# Reshaping a nanobody's interface with YbeY

YbeY is a bacterial endoribonuclease involved in the maturation of ribosomal RNA. The site studied here was a largely helical surface with a few adjoining loops, where aromatic and aliphatic side chains lay among polar and charged ones. The binder was a nanobody of 114 residues.

Target sequence: MISLSINYKVKMPLIFGGFLKKISKVTSTKLKVKKEMDVSLVFVGEMRMKKLNAIYRGQDEVTDVLSFGEVNEIVICFKQAKRQATSSDTSIKQEVGFLFSHGLLHLLGYTHNTGSKYKKMIGLQEDILKKSLKS

Starting nanobody: QVQLVESGGGLVQAGGSLRLSCAASGSTFRYYSSGWYRQAPGKQRELVAAILYGGGIVYADSVKGRFTLSRDNAKNTVYLQMNSLKPEDTAVYYCNVFKYRQYWGQGTQVTVSS

Computed backbone of the complex, before any changes:
């Protein structure tokens, strides 16, 4: 069972919590997560994301999402998510859901560094997002 | 709604080359994962190559060193350069993009004669 805590370190609309918790519930059910798993989601600004990405990935640039498996934490840059949603002609809700579900699958040990792992991960993510938007 | 149009398929002799193109309309896919799958008669659809939304590229083992995937974000187009083609590469090739859901093209036939 996945329990989600959401922390806002940047000014942003506070309307995504229910949807993000739905994604966690759907993910827990689909992957049969048996152990209690406390996941932290933190929304940050560009400067903090750039710093984290430099420290942990060696890349001196803003990125959209980082996952930290040792502490079960997902970090999303809200301003980057907004830019990506606009660029992709999608809603901010869809973009935040995409980034969170991607990060959550990484915390659960899914990767995309081979063709078979890639195919499996995007199939799972698609199903989770589809089910989470039903309601 | 994303619509995908593949082109560049056809008949080619073994050892030859083809370049597949997939143009997206309706939405930019700069931040999508995108790539190519193929399906030979009587076989399951398999991944050939993909560019992850984060920029990494993966290839099926059977095509590494022969196929090159690239993306032109300004043209909203993904390319698959296929070199050193073999009869075993004969299949319908499908463009795929993924972000919120998967989108598929109609497929383009590639036939490699011996």
């Amino acid at each position: 069972m996945i329990s989600l805590s959401i922390n806002y370190k940047v000014k942003m609309p506070l309307i995504f919590g229910g949807f993000l918790k739905k994604i966690s519930k759907v993910t827990s059910t689909k992957l049969k997560v048996k152990k209690e798993m406390d996941v932290s989601l933190v929304f940050v600004g560009e400067m903090r994301m750039k710093k984290l990405n430099a420290i942990y990935r060696g890349q001196d640039e803003v990125t959209d999402v980082l996952s930290f498996g040792e502490v079960n934490e997902i970090v999303i840059c809200f301003k980057q998510a907004k830019r990506q949603a606009t660029s992709s002609d999608t809603s901010i809700k869809q973009e935040v859901g995409f980034l969170f579900s991607h990060g959550l699958l990484h915390l659960l040990g899914y990767t995309h560094n081979t063709g078979s792992k890639y195919k499996k991960m995007i199939g799972l993510q698609e199903d989770i997002l589809k089910k989470s938007l039903k309601s | 709604q994303v619509q995908l149009v593949e082109s560049g398929g056809g008949l080619v002799q073994a050892g030859g080359s083809l370049r597949l193109s997939c143009a997206a309309s309706g939405s930019t896919f700069r931040y999508y994962s995108s790539g190519w799958y193929r399906q030979a008669p009587g076989k399951q659809r398999e991944l050939v190559a993909a560019i992850l939304y984060g920029g990494g590229i993966v290839y099926a083992d059977s095509v590494k060193g022969r196929f090159t995937l690239s993306r032109d974000n300004a043209k909203n187009t993904v390319y698959l350069q296929m070199n050193s083609l073999k009869p075993e590469d004969t299949a319908v090739y499908y463009c795929n993009v993924f972000k919120y859901r998967q989108y598929w093209g109609q497929g383009t036939q590639v036939t490699v004669s011996s």

Residues are numbered sequentially along each chain, without an antibody numbering scheme. Every structure and every change in binding described here was computed, and none was measured.

In the starting model, the nanobody's first binding loop, CDR1, lay mainly against the target's Gln84, Ser87 and Ser88. CDR2 reached from the target's Asp64 and His102 across to Tyr118, while CDR3 met the helices bearing Glu95 and Glu126. Each mutant was built on the best design so far and compared with it.

## The surface around the target's Tyr118

The first mutant changed the nanobody's Val58 to Asn. This CDR2 valine had rested against Asn113, Thr114 and Tyr118 of the target. The calculation strongly disfavored the substitution, and it was dropped. No reliable binding arrangement emerged, so there were no new contacts to inspect. Asparagine is close to valine in size but carries a polar amide, which may have been a poor replacement for hydrocarbon beside an aromatic ring.

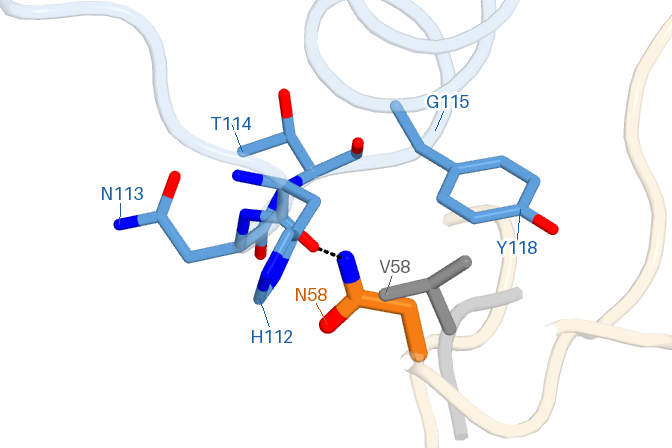
Val58 to Asn near the target's Asn113, Thr114 and Tyr118, with the old side chain in gray, the new one in orange and target residues in blue. The close-ups each come from a single predicted structure, whose polar contacts are dashed; the description keeps to bonds found in a majority of the models.

Two nanobody substitutions came next, Ser27 to Tyr and Ala50 to Gln. Ser27 had only grazed the target's Ser88 and Asp89, whereas Ala50 had sat against its Tyr118. The pair was expected to reduce affinity sharply, and the model could not place the nanobody with any certainty. Both side chains were larger than the originals, making crowding plausible, but neither could be blamed individually.

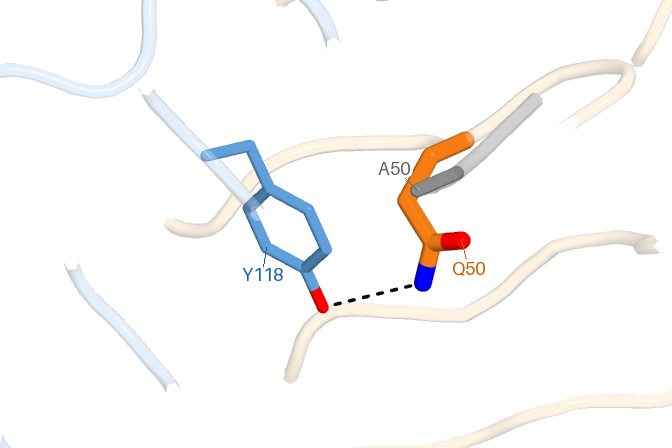
Ala50 to Gln beside the target's Tyr118.

## CDR3 and the helix bearing the target's Glu126

The nanobody's Gln102 lay against Ile122 and Glu126 of the target and hydrogen-bonded to Glu126 through both side chain and backbone. One mutant changed Gln102 to Arg. It came out far behind in the prediction, without a dependable model of the complex. A positive charge near a glutamate can look attractive, but arginine is longer than glutamine and its side chain cannot accept hydrogen bonds. The nearby target Lys119 might also have repelled it.

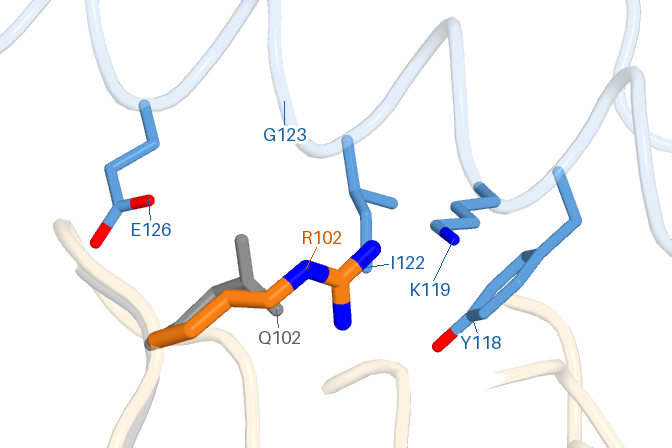
Gln102 to Arg, laid onto the earlier design's pose, near the target's Lys119, Ile122 and Glu126.

The same glutamine, with its bonds to the target's Glu126, was then replaced in the mutant Gln102 to Tyr. A large reduction in affinity was predicted, and again the binding arrangement was uncertain. Since a charged side chain and an aromatic one had both fared badly, the position probably depended on glutamine's particular reach and hydrogen-bonding geometry.

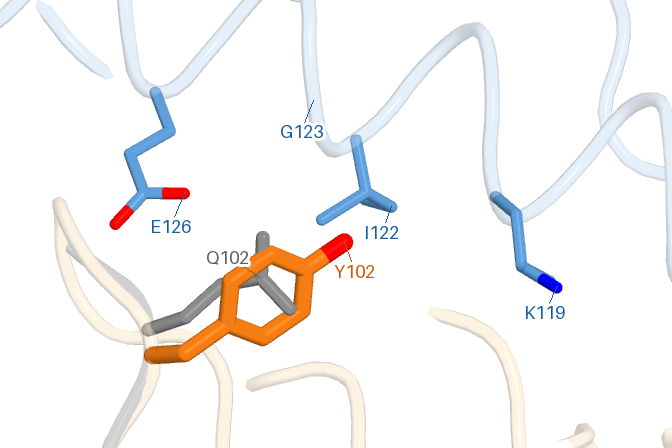
Gln102 to Tyr near the target's Ile122 and Glu126.

Elsewhere in CDR3, the nanobody's Phe98 was changed to Gln. Its ring had covered Ile122, Gln125 and Glu126 of the target. This mutant was heavily disfavored by the calculation. The glutamine retained only Ile122, and the nanobody's Arg101 and Gln102 lost some of their own packing along that helix. Its Tyr100 gained a hydrogen bond to the target's Glu95, evidently too little to compensate. The broad, nonpolar ring had probably helped seat the whole loop.

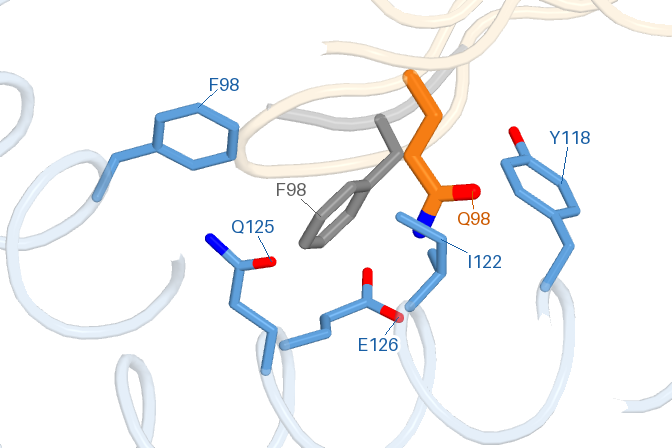
The nanobody's Phe98 to Gln beside the target's Ile122, Gln125 and Glu126.

The following mutant combined Val58 to Ile with Gln102 to Arg, altering the nanobody's contacts with the target's Asn113, Thr114 and Tyr118 and with its Ile122 and Glu126. It fell far behind in the prediction and yielded no trustworthy complex. Arg102 had done the same alone, so the result showed only that isoleucine did not rescue it. The starting nanobody remained the best design so far.

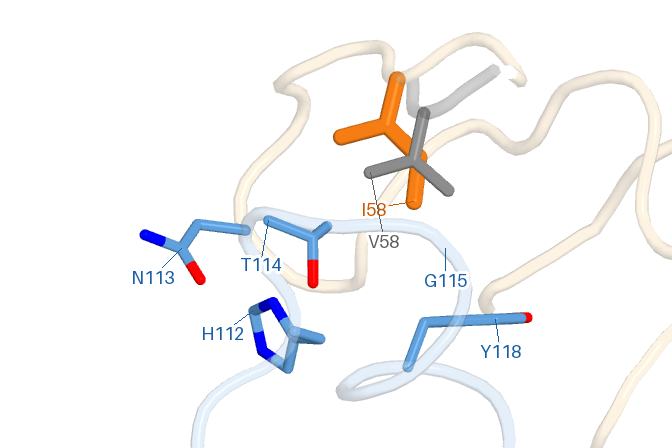
Val58 to Ile near the target's Asn113, Thr114 and Tyr118.

## The region of the target's His102 and His112

In CDR2, the nanobody's Tyr53 was changed to His. The tyrosine had touched Asp64, Phe98, Leu99 and His102 of the target. The substitution was expected to enhance affinity and was carried forward. Histidine kept the packing against the target's Phe98 and His102 while giving up that with Asp64 and Leu99. A smaller, more polar ring may have suited this partly polar spot better, even though it touched less of the target.

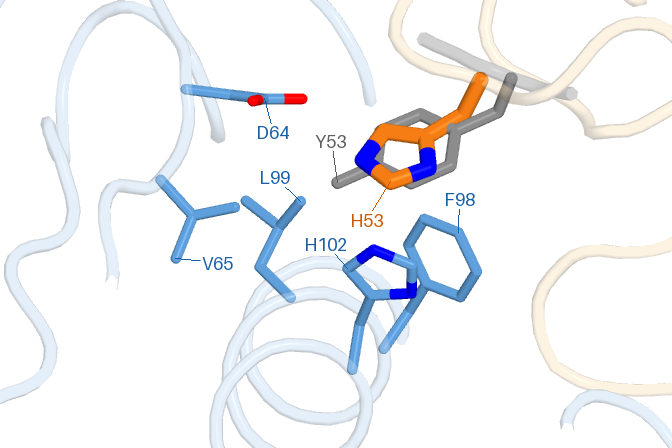
Tyr53 to His among the target's Asp64, Phe98, Leu99 and His102.

The neighboring substitution, Leu52 to Pro, replaced a nanobody side chain that lay against the target's His112 and Tyr118. The calculation favored it, and the design with Pro52 and His53 became the best so far. Proline kept both partners. The nanobody's Ser27 and Lys99 also settled against the target's Ser88, while its Val58 drew away from Tyr118. Because proline restricts the backbone, it may have steadied CDR2 in a suitable shape while still offering a nonpolar surface.

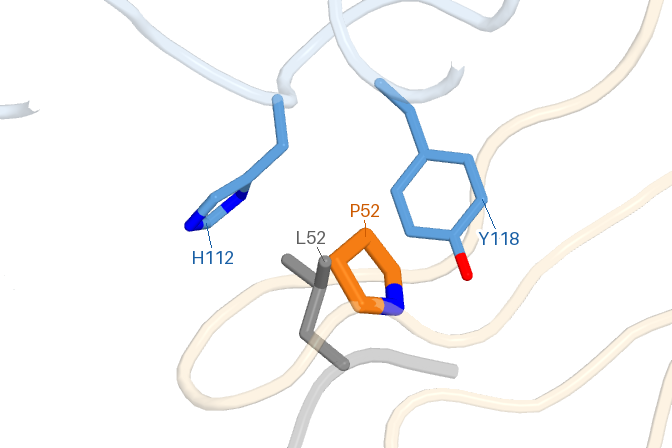
Leu52 to Pro beside the target's His112 and Tyr118.

In CDR1, the nanobody's Ser33, which had touched the target's Tyr118, was changed to Arg. This was expected to reduce affinity greatly, and it was not kept. The arginine reached Phe98, His102, Tyr118 and Ile122 of the target and hydrogen-bonded to its His102 and Gln125. However, the nanobody's His53 lost contact with the target's Phe98, and other CDR1 contacts were rearranged. Burying a long, charged side chain and disturbing its neighbors probably cost more than the added bonds returned.

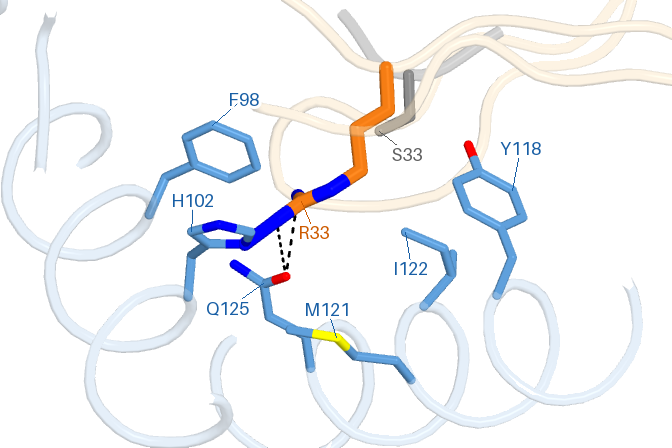
Ser33 to Arg among the target's Phe98, His102, Tyr118, Ile122 and Gln125.

## The aromatic residues of CDR3

By this stage the nanobody's Phe98 touched the target's own Phe98 as well as its Ile122, Gln125 and Glu126. The mutant Phe98 to Tyr added a hydroxyl to that nanobody ring. It came out behind in the prediction, though less severely than glutamine had. Tyrosine preserved the packing and added a hydrogen bond to the backbone of the target's Glu126, but the nanobody's Ser27 and Lys99 lost touch with the target's Ser88. Accommodating the hydroxyl may have shifted the nanobody, so phenylalanine stayed.

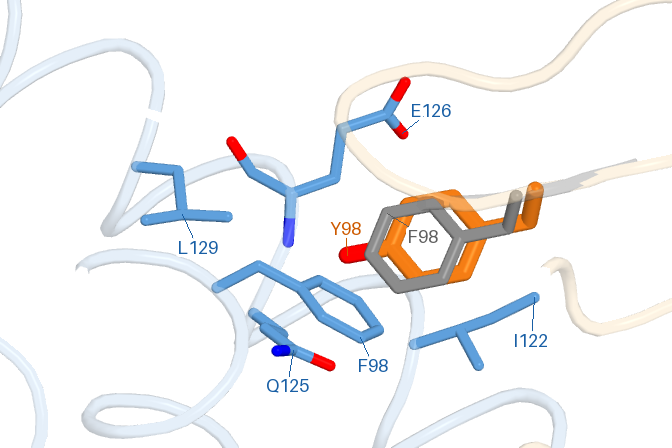
The nanobody's Phe98 to Tyr near the target's Phe98, Ile122, Gln125 and Glu126.

The nanobody's Tyr100, resting on the target's Thr90 and Gln94, was next changed to Trp. Predicted affinity was essentially unchanged, and the substitution was not adopted. The larger ring found the same partners, while the nanobody lost a backbone hydrogen bond from Arg45 to the target's Lys119 and the contact of Lys99 with Ser88. There seemed to be room for extra bulk but little to gain from it.

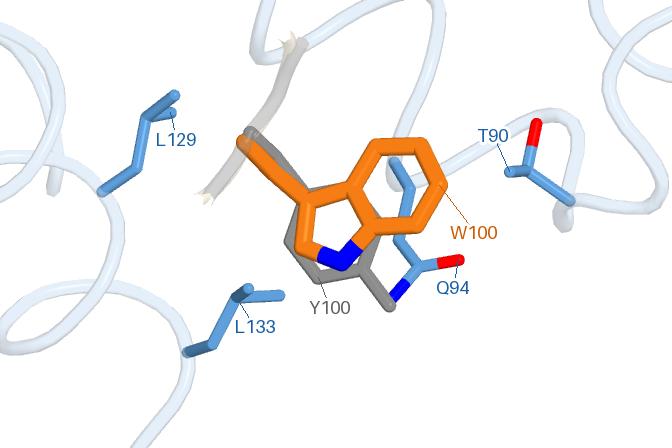
Tyr100 to Trp near the target's Thr90 and Gln94.

Another mutant paired Ser27 to Phe with Tyr100 to Phe. The nanobody's serine had touched the target's Ser88, and its tyrosine Thr90 and Gln94. The calculation found little difference, so neither was retained. Phe27 had no lasting contact with the target, whereas Phe100 extended its packing to the target's Glu95 and Phe98. The nanobody's Tyr32 gained a hydrogen bond to Glu95 as its Lys99 lost a salt bridge to that residue. These gains and losses may have canceled.

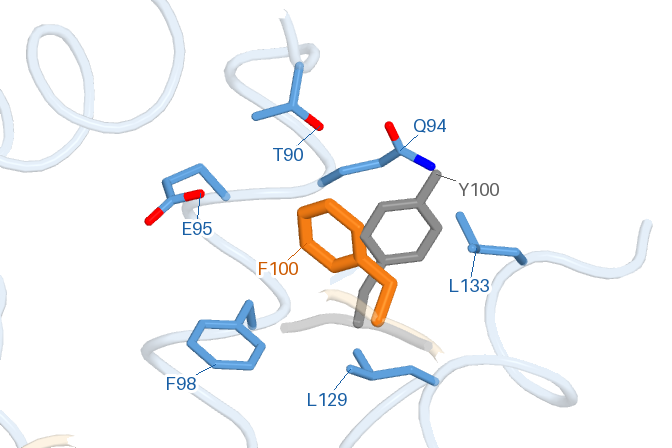
Tyr100 to Phe near the target's Thr90, Gln94, Glu95 and Phe98.

## Where the loops met the target's Ser88, Phe98 and Tyr118

Gly26 to Thr and Ser33 to Pro were made together in the nanobody's CDR1. Gly26 had merely brushed the target's Asp89, and Ser33 had lain against its Tyr118. This mutant came out ahead in the prediction, and both substitutions joined the best design so far. Thr26 rested on the target's Ser88, and Pro33 fitted against its Phe98, Tyr118 and Ile122. The nanobody's Ser27 formed a backbone-to-backbone hydrogen bond with the target's Ser87, and its Tyr32 bonded to Ser88.

Unlike arginine, proline offered a compact, uncharged side chain to this hydrophobic patch. Both substitutions could also have stiffened the loop, and the credit could not be divided between them.

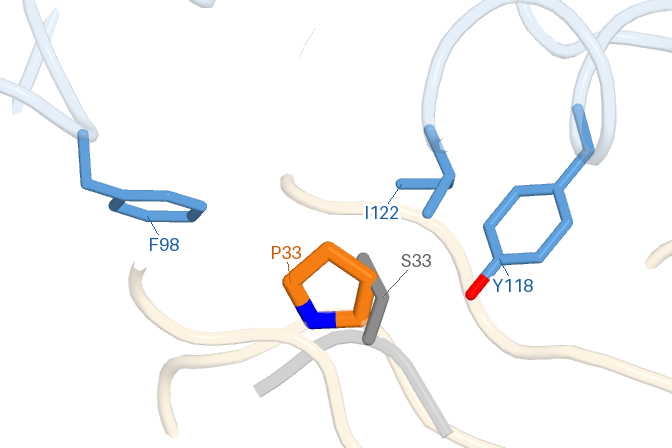
Ser33 to Pro against the target's Phe98, Tyr118 and Ile122.

The next mutant changed the nanobody's His53 to Tyr and its Phe98 to Ile. The histidine by now hydrogen-bonded to the target's Asp64 and His102 and lay against its Phe98 and His102. The phenylalanine spanned the target's Phe98, Ile122, Gln125 and Glu126. The combination was strongly disfavored by the calculation and discarded. Tyr53 made wider contact, including the target's Val65, Leu99 and His112, but lost the hydrogen bond to His102. Ile98 touched only Ile122, as glutamine had. Earlier mutants suggested that either substitution could have contributed.

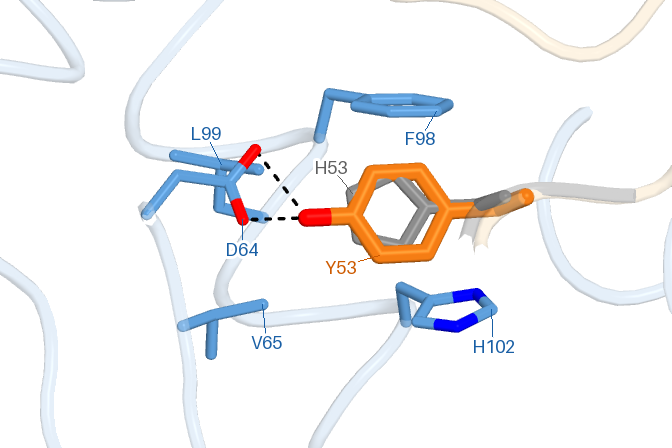
His53 to Tyr among the target's Asp64, Val65, Phe98, Leu99 and His102.

Ser34 to Lys altered a nanobody residue that only skimmed the target's Tyr118. The prediction was about level, and serine was retained. Lysine made no firmer contact, which probably explained its small effect. CDR1 exchanged some contacts around the target's Ser87, Ser88 and Asp89 with no evident net benefit.

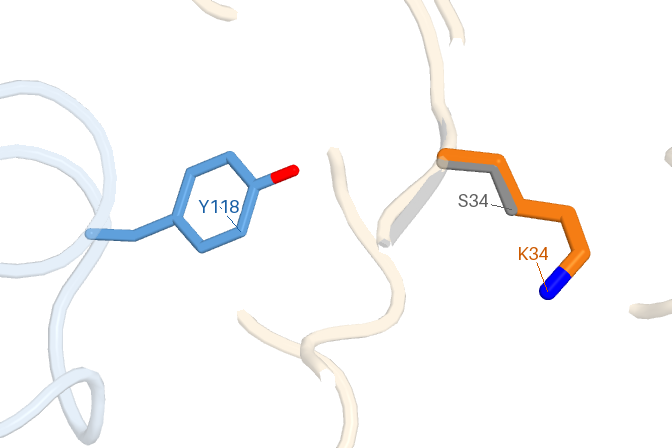
Ser34 to Lys near the target's Tyr118.

Ala50 to Gly removed the nanobody methyl group that had pressed on the target's Tyr118. No appreciable change in affinity was predicted, and alanine stayed. Glycine hardly reached the ring, but the backbones of the nanobody's Ser34 and Arg45 gained hydrogen bonds to the target's Tyr118 and Lys119, respectively. These may have offset the lost packing.

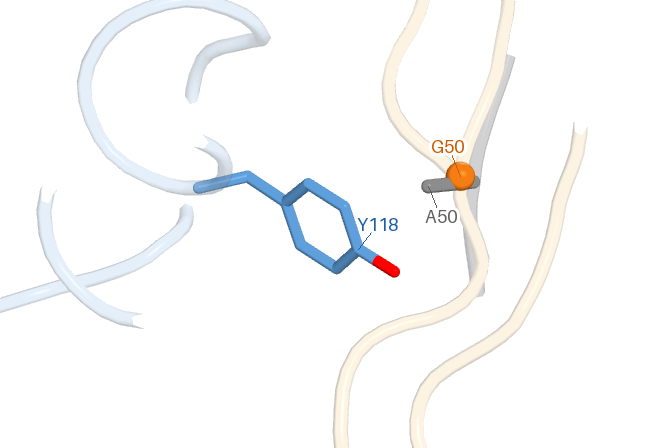
Ala50 to Gly beside the target's Tyr118.

## The interface as a whole

The best design overall carried Gly26 to Thr, Ser33 to Pro, Leu52 to Pro and Tyr53 to His. It came out far ahead of the starting nanobody in the prediction, and its interface was modelled with confidence.

Final nanobody: QVQLVESGGGLVQAGGSLRLSCAASTSTFRYYPSGWYRQAPGKQRELVAAIPHGGGIVYADSVKGRFTLSRDNAKNTVYLQMNSLKPEDTAVYYCNVFKYRQYWGQGTQVTVSS

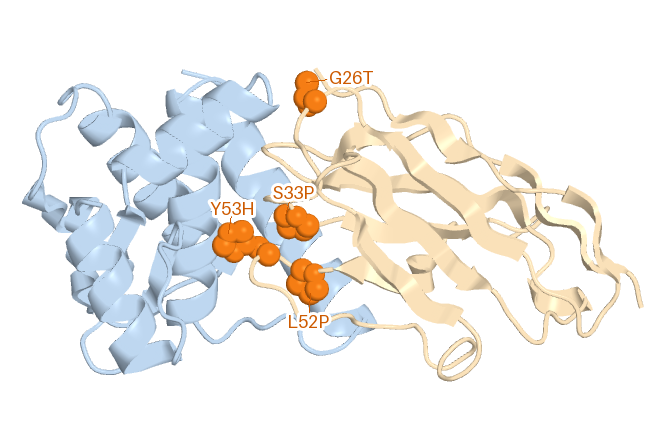
The whole final complex, with the target in pale blue, the nanobody in pale orange and side chains that differ from the start as orange spheres.

The predictions favored compact, nonpolar nanobody side chains around the target's Tyr118: proline at 52, valine at 58 and, as part of a pair with Thr26, proline at 33. At position 53 they preferred histidine, whose small polar ring could bond to the target's Asp64 and His102. In CDR3 they favored phenylalanine at 98 to cover the helix around the target's Ile122, and glutamine at 102 to bond with its Glu126. The nanobody's Thr26, Ser27, Tyr32 and Lys99 completed the interface along the target's Ser87 to Thr90.

The calculation was more tolerant of other aromatic rings at nanobody position 100, lysine at 34 and glycine at 50. It argued against arginine at 33, asparagine at 58, arginine or tyrosine at 102, and shrinking the ring at 98 or making it polar. Extra contacts alone did not improve predicted affinity, and the favored side chains were those that appeared to fit without unsettling the rest of the interface.